The starting design is a 123-residue nanobody, modelled against a sigma 54-interacting transcriptional regulator from Enterobacteriaceae. Residues are numbered sequentially along each chain, not by an antibody scheme.

Target sequence: LNVLISGETGTGKELVAKAIHEASPRAVNPLVYLNCAALPESVAESELFGHVKGAVTGAISNRSGKFEMADNGTLFLDEIGELSLALQAKLLRVLQYGDIQRVGDDRSLRVDVRVLAAT

Starting nanobody: QVQLVESGGGLVQAGGSLRLSCAASESIDDLFAMGWFRQAPGPEREFVATIALDRGRTYYRNSVKGRFTISRDNAKNTVYLQMNNMKPEDTAVYYCAAGERYVFRNSSDVRYWGQGTQVTVSS

The predicted pose of the binder on its target:
């Protein structure tokens, strides 16, 4: 069950996200944080979904994304509106279907991630 | 085709220590984690520990946390399981595992298995 947290900037949204996670059945599993405003667009897709070796310039090794790190747990996406429209559309499909693809890889992976988003 | 070769199993007294090794036969570029499962008499292999091959994040079964440590040697494509303060219930065949997920807890997520190495903890 995914949740949107809205409110003024400050410390309250992260604390609310932590409280939601700790009160949930997923409390023993990871709570993974990502501030979308801190992402250059050139790396944002790889940060969210990971990449395989050779997928982009500078990809000398495989790298996990935030969705995989949060599998069976919770992913908190702060400032979600800062993602490009293309990434927002991809994110919506992930929320709807529960599958991700690593950048540069044709294979889909099923993930079980509760998403908490904040604006 | 990746082959995983375990070593280091054997007999140990309760409270003792044992170190398992698992070497991959060739490049593991298309693999994302390595780890260990174990099988006592019974139908299922149970998760013990994994290490992610990108950042080295580790994950443990609760009953071994604090006693077992998984680590890797990047230069040799080798993963180790240091098992301290061993108990009779740790007696099992230990299998090295590798897969395409960065964390796997279920045997269904494993793509490659080793042959297994017997670990026996005596009272």
């Amino acid at each position: 069950l995914n949740v949107l947290i809205s409110g003024e900037t400050g410390t309250g949204k992260e604390l609310v996200a932590k409280a939601i996670h700790e009160a949930s059945p997923r409390a023993v599993n990871p709570l993974v944080y990502l501030n979308c405003a801190a992402l250059p667009e050139s790396v944002a897709e790889s940060e969210l979904f990971g990449h395989v070796k050779g997928a982009v310039t500078g990809a000398i090794s495989n790298r996990s994304g935030k969705f995989e790190m949060a599998d069976n747990g919770t992913l908190f996406l702060d400032e979600i509106g800062e993602l490009s429209l293309a990434l927002q559309a991809k994110l919506l499909r992930v929320l709807q279907y529960g599958d991700i693809q690593r950048v540069g890889d044709d294979r889909s992976l099923r993930v079980d991630v509760r998403v908490l988003a904040a604006t | 085709q990746v082959q995983l070769v375990e070593s280091g199993g054997g007999l140990v007294q309760a409270g003792g220590s044992l170190r398992l090794s698992c070497a991959a036969s060739e490049s593991i570029d298309d693999l994302f984690a390595m780890g260990w499962f174990r099988q006592a008499p019974g139908p299922e292999r149970e998760f013990v520990a994994t290490i992610a091959l990108d950042r080295g994040r580790t994950y443990y079964r609760n009953s071994v946390k604090g006693r077992f440590t998984i680590s890797r040697d990047n230069a040799k494509n080798t993963v180790y399981l240091q098992m301290n303060n061993m108990k009779p219930e740790d007696t099992a065949v230990y299998y090295c595992a590798a897969g395409e997920r960065y964390v796997f807890r279920n045997s269904s997520d494993v793509r490659y298995w080793g042959q297994g190495t017997q670990v026996t903890v005596s009272s």

All three CDR loops touch the target, on a surface made mostly of loops. In CDR1, D29 forms a salt bridge with target K53 and a backbone hydrogen bond to N62, while F32 rests against target N62 and R102. In CDR2, D54 and R55 both hydrogen-bond to target S64, and R55 lies against target R63 despite their shared positive charge.

In CDR3, E100 makes a backbone hydrogen bond to target R102 and a salt bridge with R107, which also has the binder's R111 nearby. R101 pairs with target D71 and hydrogen-bonds to the backbone of R110, and Y102 leans on target S64 and E68.

Every structure and outcome here is computed, and none is measured. Each mutant is compared with the baseline, the best design up to that point.

## Mutant 1: CDR1 and CDR2

With D29->P/F32->H/R57->Q/Y59->W, predicted affinity decreases sharply. The nanobody can no longer be placed with confidence, so the new contacts are unknown. Proline cannot reproduce the salt bridge from D29 to target K53, and histidine is smaller and more polar than the phenylalanine that lay on target N62 and R102. In the baseline, R57 only grazes target P30 and M69, and Y59 has no steady partner. The CDR1 changes are the likelier causes, but none of the four is tested alone.

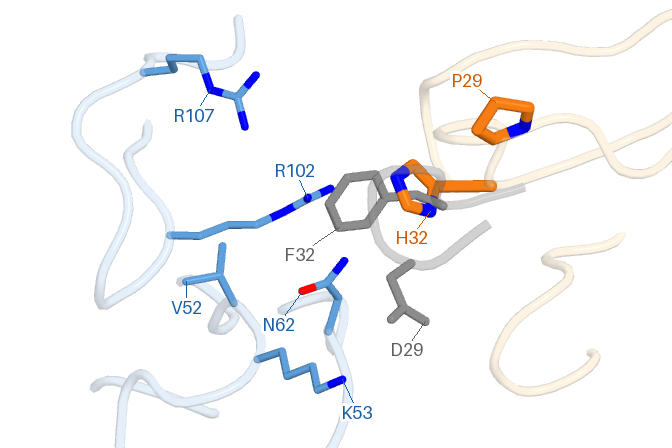
F32->H and D29->P near target K53, N62 and R102, with old side chains in gray, new ones in orange and target residues in blue. Each close-up shows one of several predicted models, with close polar atoms joined by dashes; the discussion ignores those that don't recur across predictions.

## Mutant 2: position 32

F32->M makes the modelled interaction weaker, and the pose becomes uncertain. Methionine is hydrophobic too, but it is flexible and has no ring. Amide and guanidinium groups, like those of target N62 and R102, pack well against a flat aromatic face, so shape probably matters here as well as hydrophobicity.

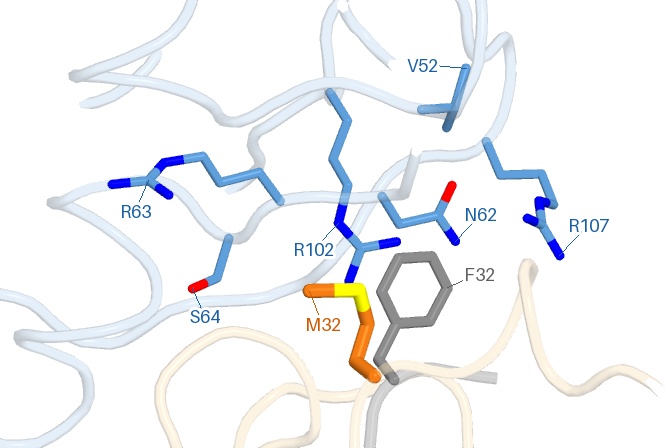
F32->M beside target V52, N62, R63 and R102.

## Mutant 3: CDR2 and CDR3

Computed binding goes far down with D54->Q/E100->D/R101->N/Y102->M, and no reliable pose emerges. All four original residues touch the target. Glutamine lengthens the side chain that bonds to target S64, and aspartate shortens the one that reaches target R107. Asparagine has no charge to pair with target D71, and methionine removes the ring lying on target S64 and E68. Their separate effects cannot be untangled.

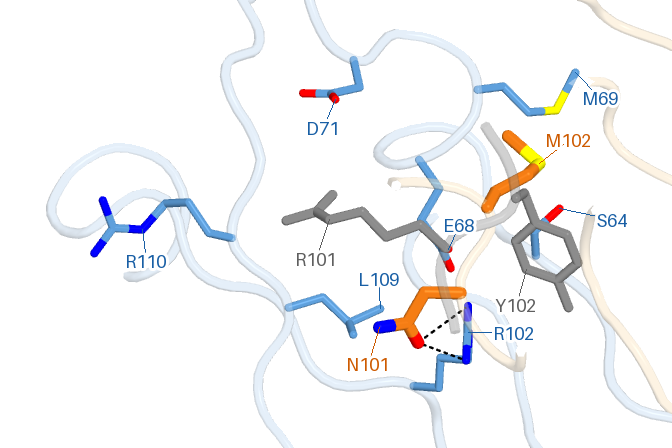
Y102->M and R101->N with target S64, E68, D71 and R110.

## Mutant 4: positions 57 and 100

For R57->S/E100->F, predicted affinity increases. S57 gives up the arginine's faint touch on target P30 and M69. F100 keeps the backbone hydrogen bond to target R102 and now packs against R107 in place of the salt bridge. The binder's F32 also gains contacts with target V52 and R63.

An exposed salt bridge competes with water, and an aromatic ring against arginine can be a good exchange for it. That may explain the gain, although the two substitutions are not separated. Both enter the baseline.

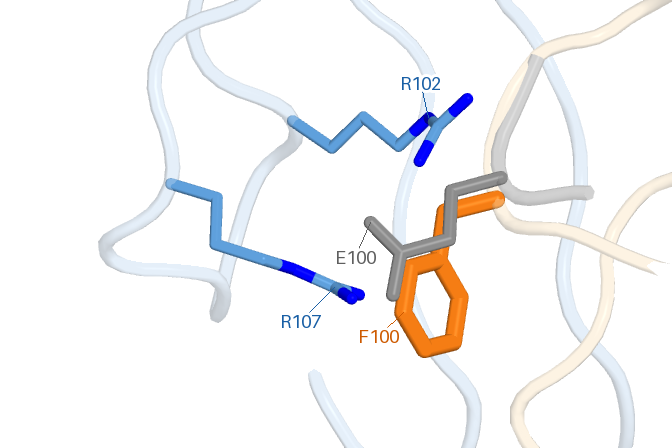
E100->F next to target R102 and R107.

## Mutant 5: position 111

The modelled interaction gets stronger with R111->D. Neither the old arginine in this baseline nor the new aspartate has a steady target contact, so the effect appears indirect. The binder's R105 gains a salt bridge to target D71, a hydrogen bond to that residue's backbone, and packing on N72. Meanwhile L31 loses a backbone hydrogen bond to target N62, and F32 slips off target R63.

Reversing the charge may suit this arginine-rich surface, or it may shift CDR3. D111 is carried forward.

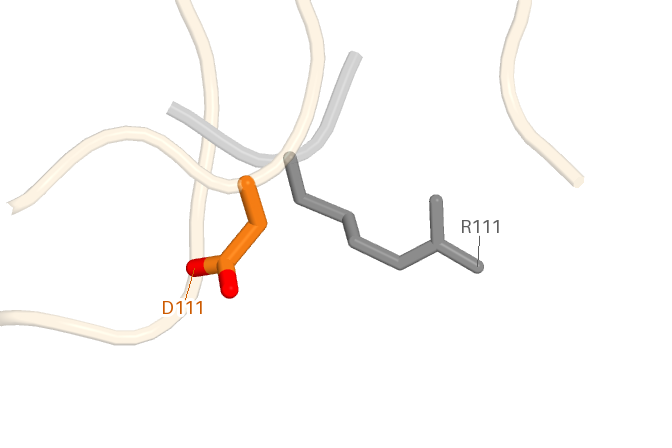
R111->D, with no target residue close enough to be drawn.

## Mutant 6: positions 55 and 105

R55->G/R105->Y sends computed binding steeply down and leaves no trustworthy pose. In the baseline, R55 packs on target R63 and M69 and bonds to the backbone of S64, and glycine has no side chain to fill that space. Tyrosine at 105 lacks the charge that paired with target D71. Either loss could be responsible.

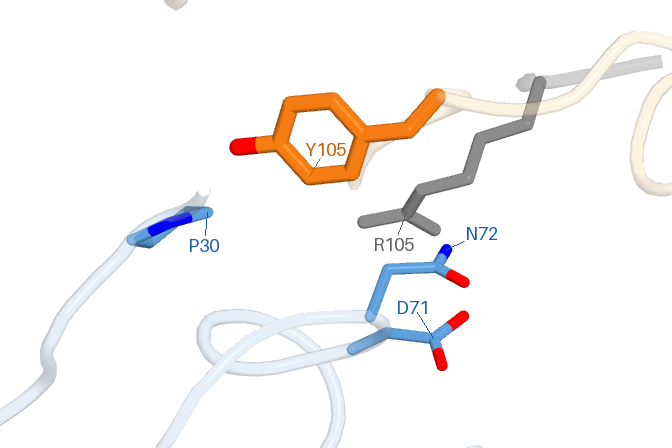
R105->Y near target P30, D71 and N72.

## Mutant 7: position 100

Predicted affinity decreases with F100->W. Tryptophan makes the same backbone hydrogen bond to target R102 and also packs on R107, so the contacts do not explain the difference. The larger ring may simply fit less comfortably, and F100 stays.

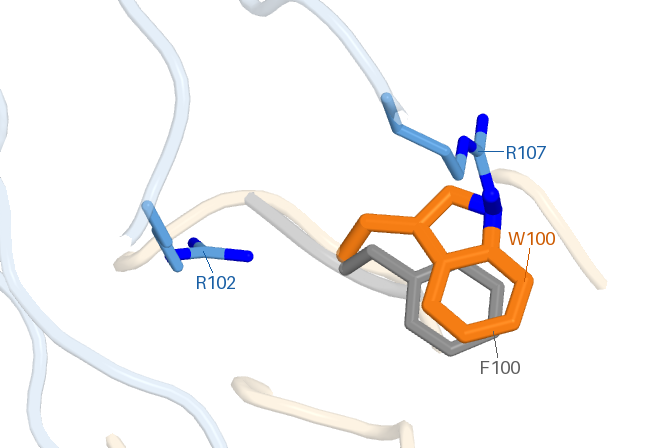
F100->W against target R102 and R107.

## Mutant 8: position 30

After D30->N, the modelled interaction gets much weaker, with no dependable placement of the nanobody. D30 only brushes target N62, and asparagine is nearly the same size, so the contacts offer little explanation. An effect on the shape of CDR1 is possible. A residue with almost no target contact is not necessarily free to change.

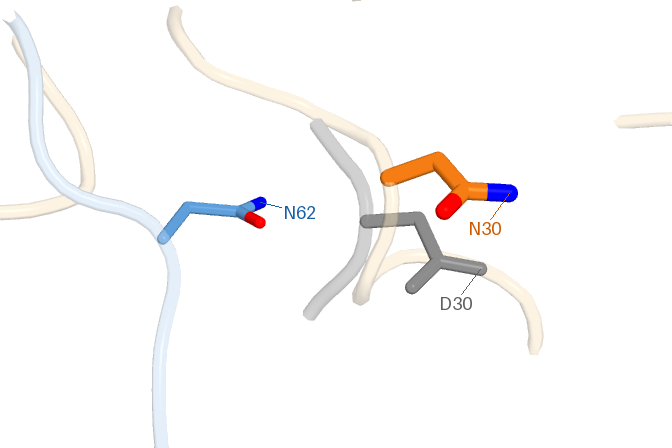
D30->N near target N62, with the mutant laid onto the baseline's pose.

## Mutant 9: positions 31 and 55

L31->Q/R55->S brings a large decrease in predicted affinity, and the pose is again unresolved. L31 has only a glancing contact with target N62, whereas R55 spans target R63, S64 and M69. Serine is probably too short to replace that packing. The polar glutamine at 31 could also contribute.

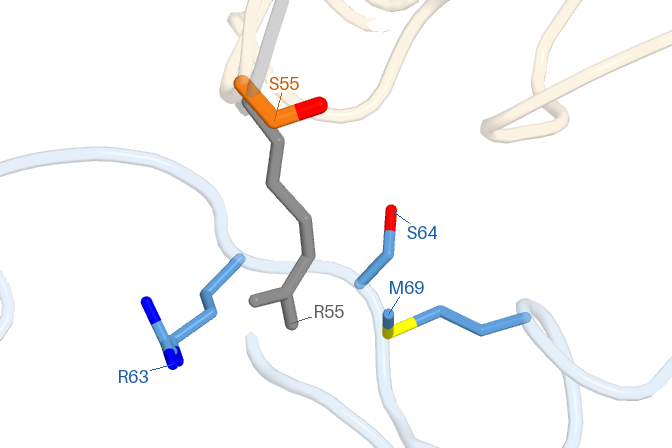
R55->S with target R63, S64 and M69, the mutant overlaid on the baseline's pose.

## Mutant 10: position 105

With R105->W alone, computed binding goes down a long way, and the complex cannot be modelled confidently. The arginine meets target D71 through both charge and a hydrogen bond to its backbone, and it packs on D71 and N72. Tryptophan is bulky, rigid and uncharged. This polar spot seems to prefer a long, flexible hydrogen-bond donor.

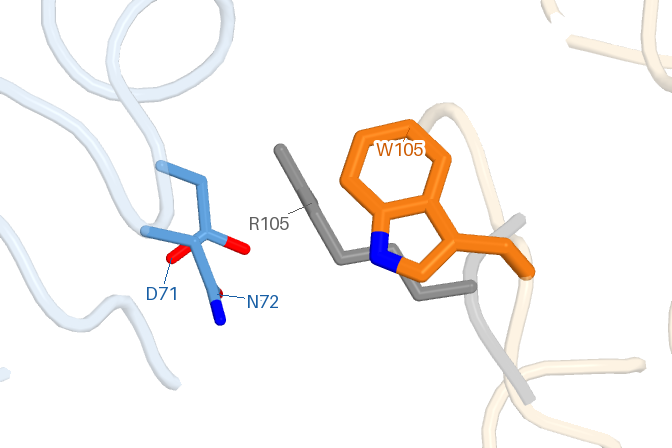
R105->W beside target D71 and N72, with the mutant placed in the baseline's pose.

## Mutant 11: positions 55 and 100

The modelled interaction becomes far weaker with R55->D/F100->D. D55 escapes the like-charge pairing with target R63, but it loses the packing there and the bond to S64, keeping only a light touch on M69. D100 retains its backbone hydrogen bond and forms salt bridges with target R102 and R107, though it also sits near the target's negative D105. The binder's R105 loses its salt bridge to target D71.

Acids look like natural partners for these arginines, yet the new salt bridges apparently do not make up for what is lost. How the cost divides between the two positions is unknown.

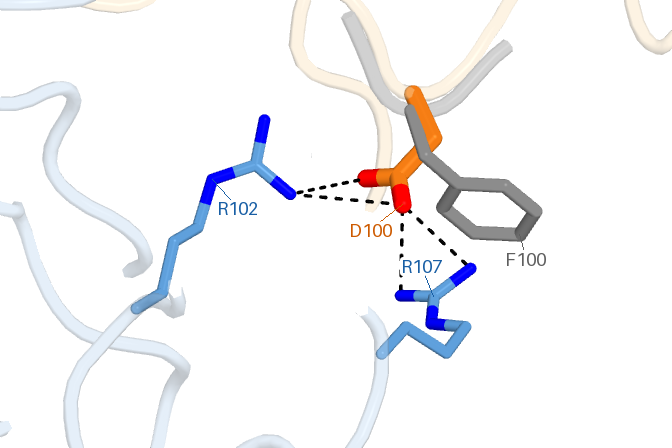
F100->D with target R102 and R107.

## Mutant 12: CDR1 and position 103

Computed binding goes up with D29->S/D30->S/L31->F/V103->R. S29 keeps the backbone hydrogen bond to target N62, while S30 and F31 skim N62 as their predecessors did. Position 103 has no steady contact before or after, and the binder's R105 loses its salt bridge to target D71.

The contacts do not account for the gain, and no single substitution can be credited. Still, position 30 evidently need not be acidic in this setting, and the R105 salt bridge appears dispensable. All four substitutions join the baseline.

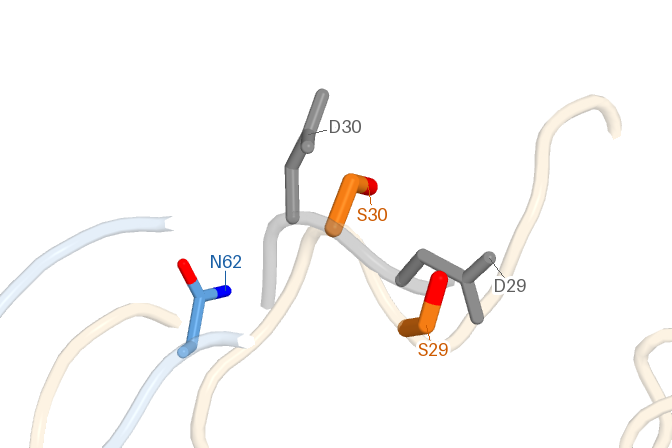
D29->S and D30->S near target N62.

## Mutant 13: positions 31 and 32

For F31->G/F32->Y, predicted affinity decreases greatly, and no convincing pose is found. In this baseline F32 sits among target V52, N62, R63 and R102, where an added hydroxyl may be hard to accommodate. F31 makes little contact, but glycine could loosen the loop that presents F32. The two explanations cannot be told apart.

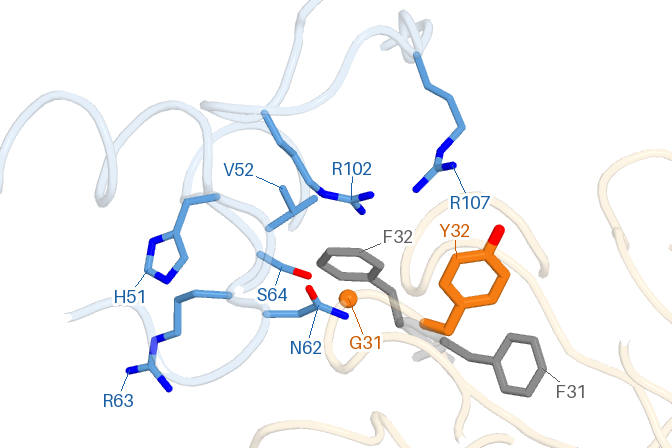
F32->Y and F31->G with target V52, N62, R63 and R102, the mutant superposed on the baseline's pose.

## Mutant 14: position 54

D54->T makes the modelled interaction much weaker and the placement unreliable. The aspartate packs on target R63 and S64 and hydrogen-bonds to both the backbone and the side chain of S64. Threonine has a single hydroxyl on a branched, neutral side chain, and it probably cannot reproduce that arrangement.

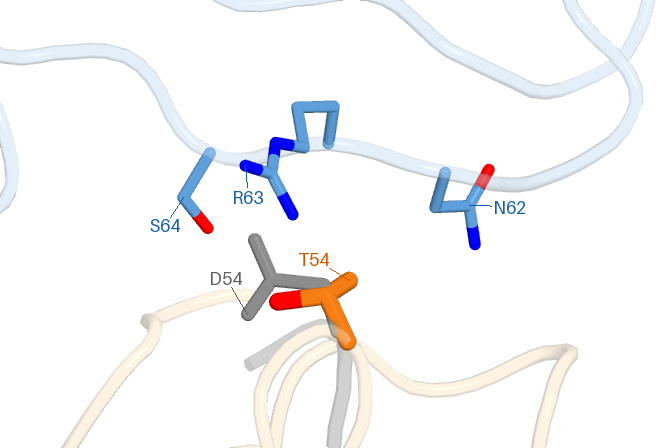
D54->T near target N62, R63 and S64, with the mutant laid onto the baseline's pose.

## Mutant 15: all three CDRs

Computed binding goes down heavily with S30->T/F32->P/R55->D/R105->N, leaving no credible pose. S30 is only marginally in contact with target N62, but the other three positions are well engaged. Proline removes the ring of F32 and constrains the backbone. Aspartate is much shorter than the arginine lying on target R63 and M69, and asparagine may not reach target D71 and N72. Any of these could contribute.

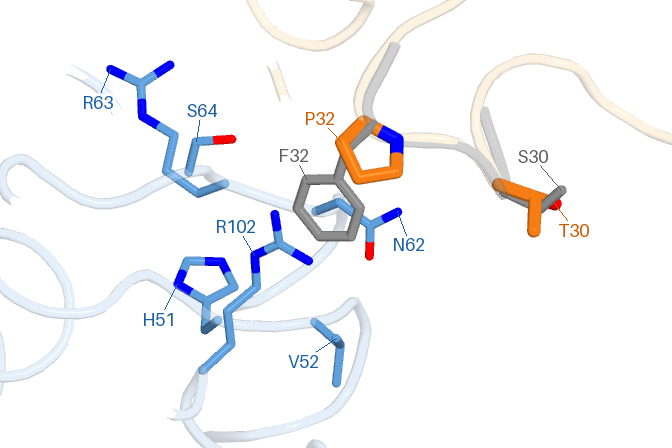
F32->P and S30->T with target V52, N62, R63 and R102, the mutant overlaid on the baseline's pose.

## The best design

Mutant 12 is the best overall, carrying D29->S/D30->S/L31->F/R57->S/E100->F/V103->R/R111->D relative to the start. Its predicted affinity is far higher than that of the starting design, and its interface is modelled with confidence.

Final nanobody: QVQLVESGGGLVQAGGSLRLSCAASESISSFFAMGWFRQAPGPEREFVATIALDRGSTYYRNSVKGRFTISRDNAKNTVYLQMNNMKPEDTAVYYCAAGFRYRFRNSSDVDYWGQGTQVTVSS

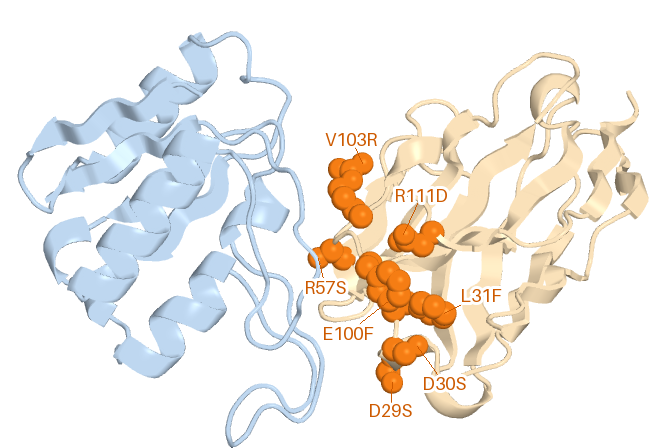
The whole final complex, with the target in pale blue, the binder in pale orange and the side chains that differ from the start as orange spheres.

## What this target wants

The predictions favor phenylalanine at binder position 32, among target V52, N62, R63 and R102, and at position 100, against target R107. They also favor aspartate at 54 to hydrogen-bond with target S64, and a long hydrogen-bond donor, arginine, at 105 by target D71 and N72. A single substitution at each of these positions lowers computed binding.

R55 on target R63, S64 and M69, R101 on target D71 and R110, and Y102 on target S64, E68 and M69 also look worth keeping, although they are changed only alongside other residues. Positions 29 and 100 hydrogen-bond through their backbones to target N62 and R102, and these bonds survive a change of side chain. Away from direct contact, aspartate is favored over arginine at 111.

The predictions argue against methionine at 32, threonine at 54, tryptophan at 100 or 105, and asparagine in place of D30. Every mutant that shortens R55 also fares much worse. Above all, they caution against matching charges by eye: on this arginine-rich surface, the favored designs keep close packing and hydrogen bonds even while giving up salt bridges.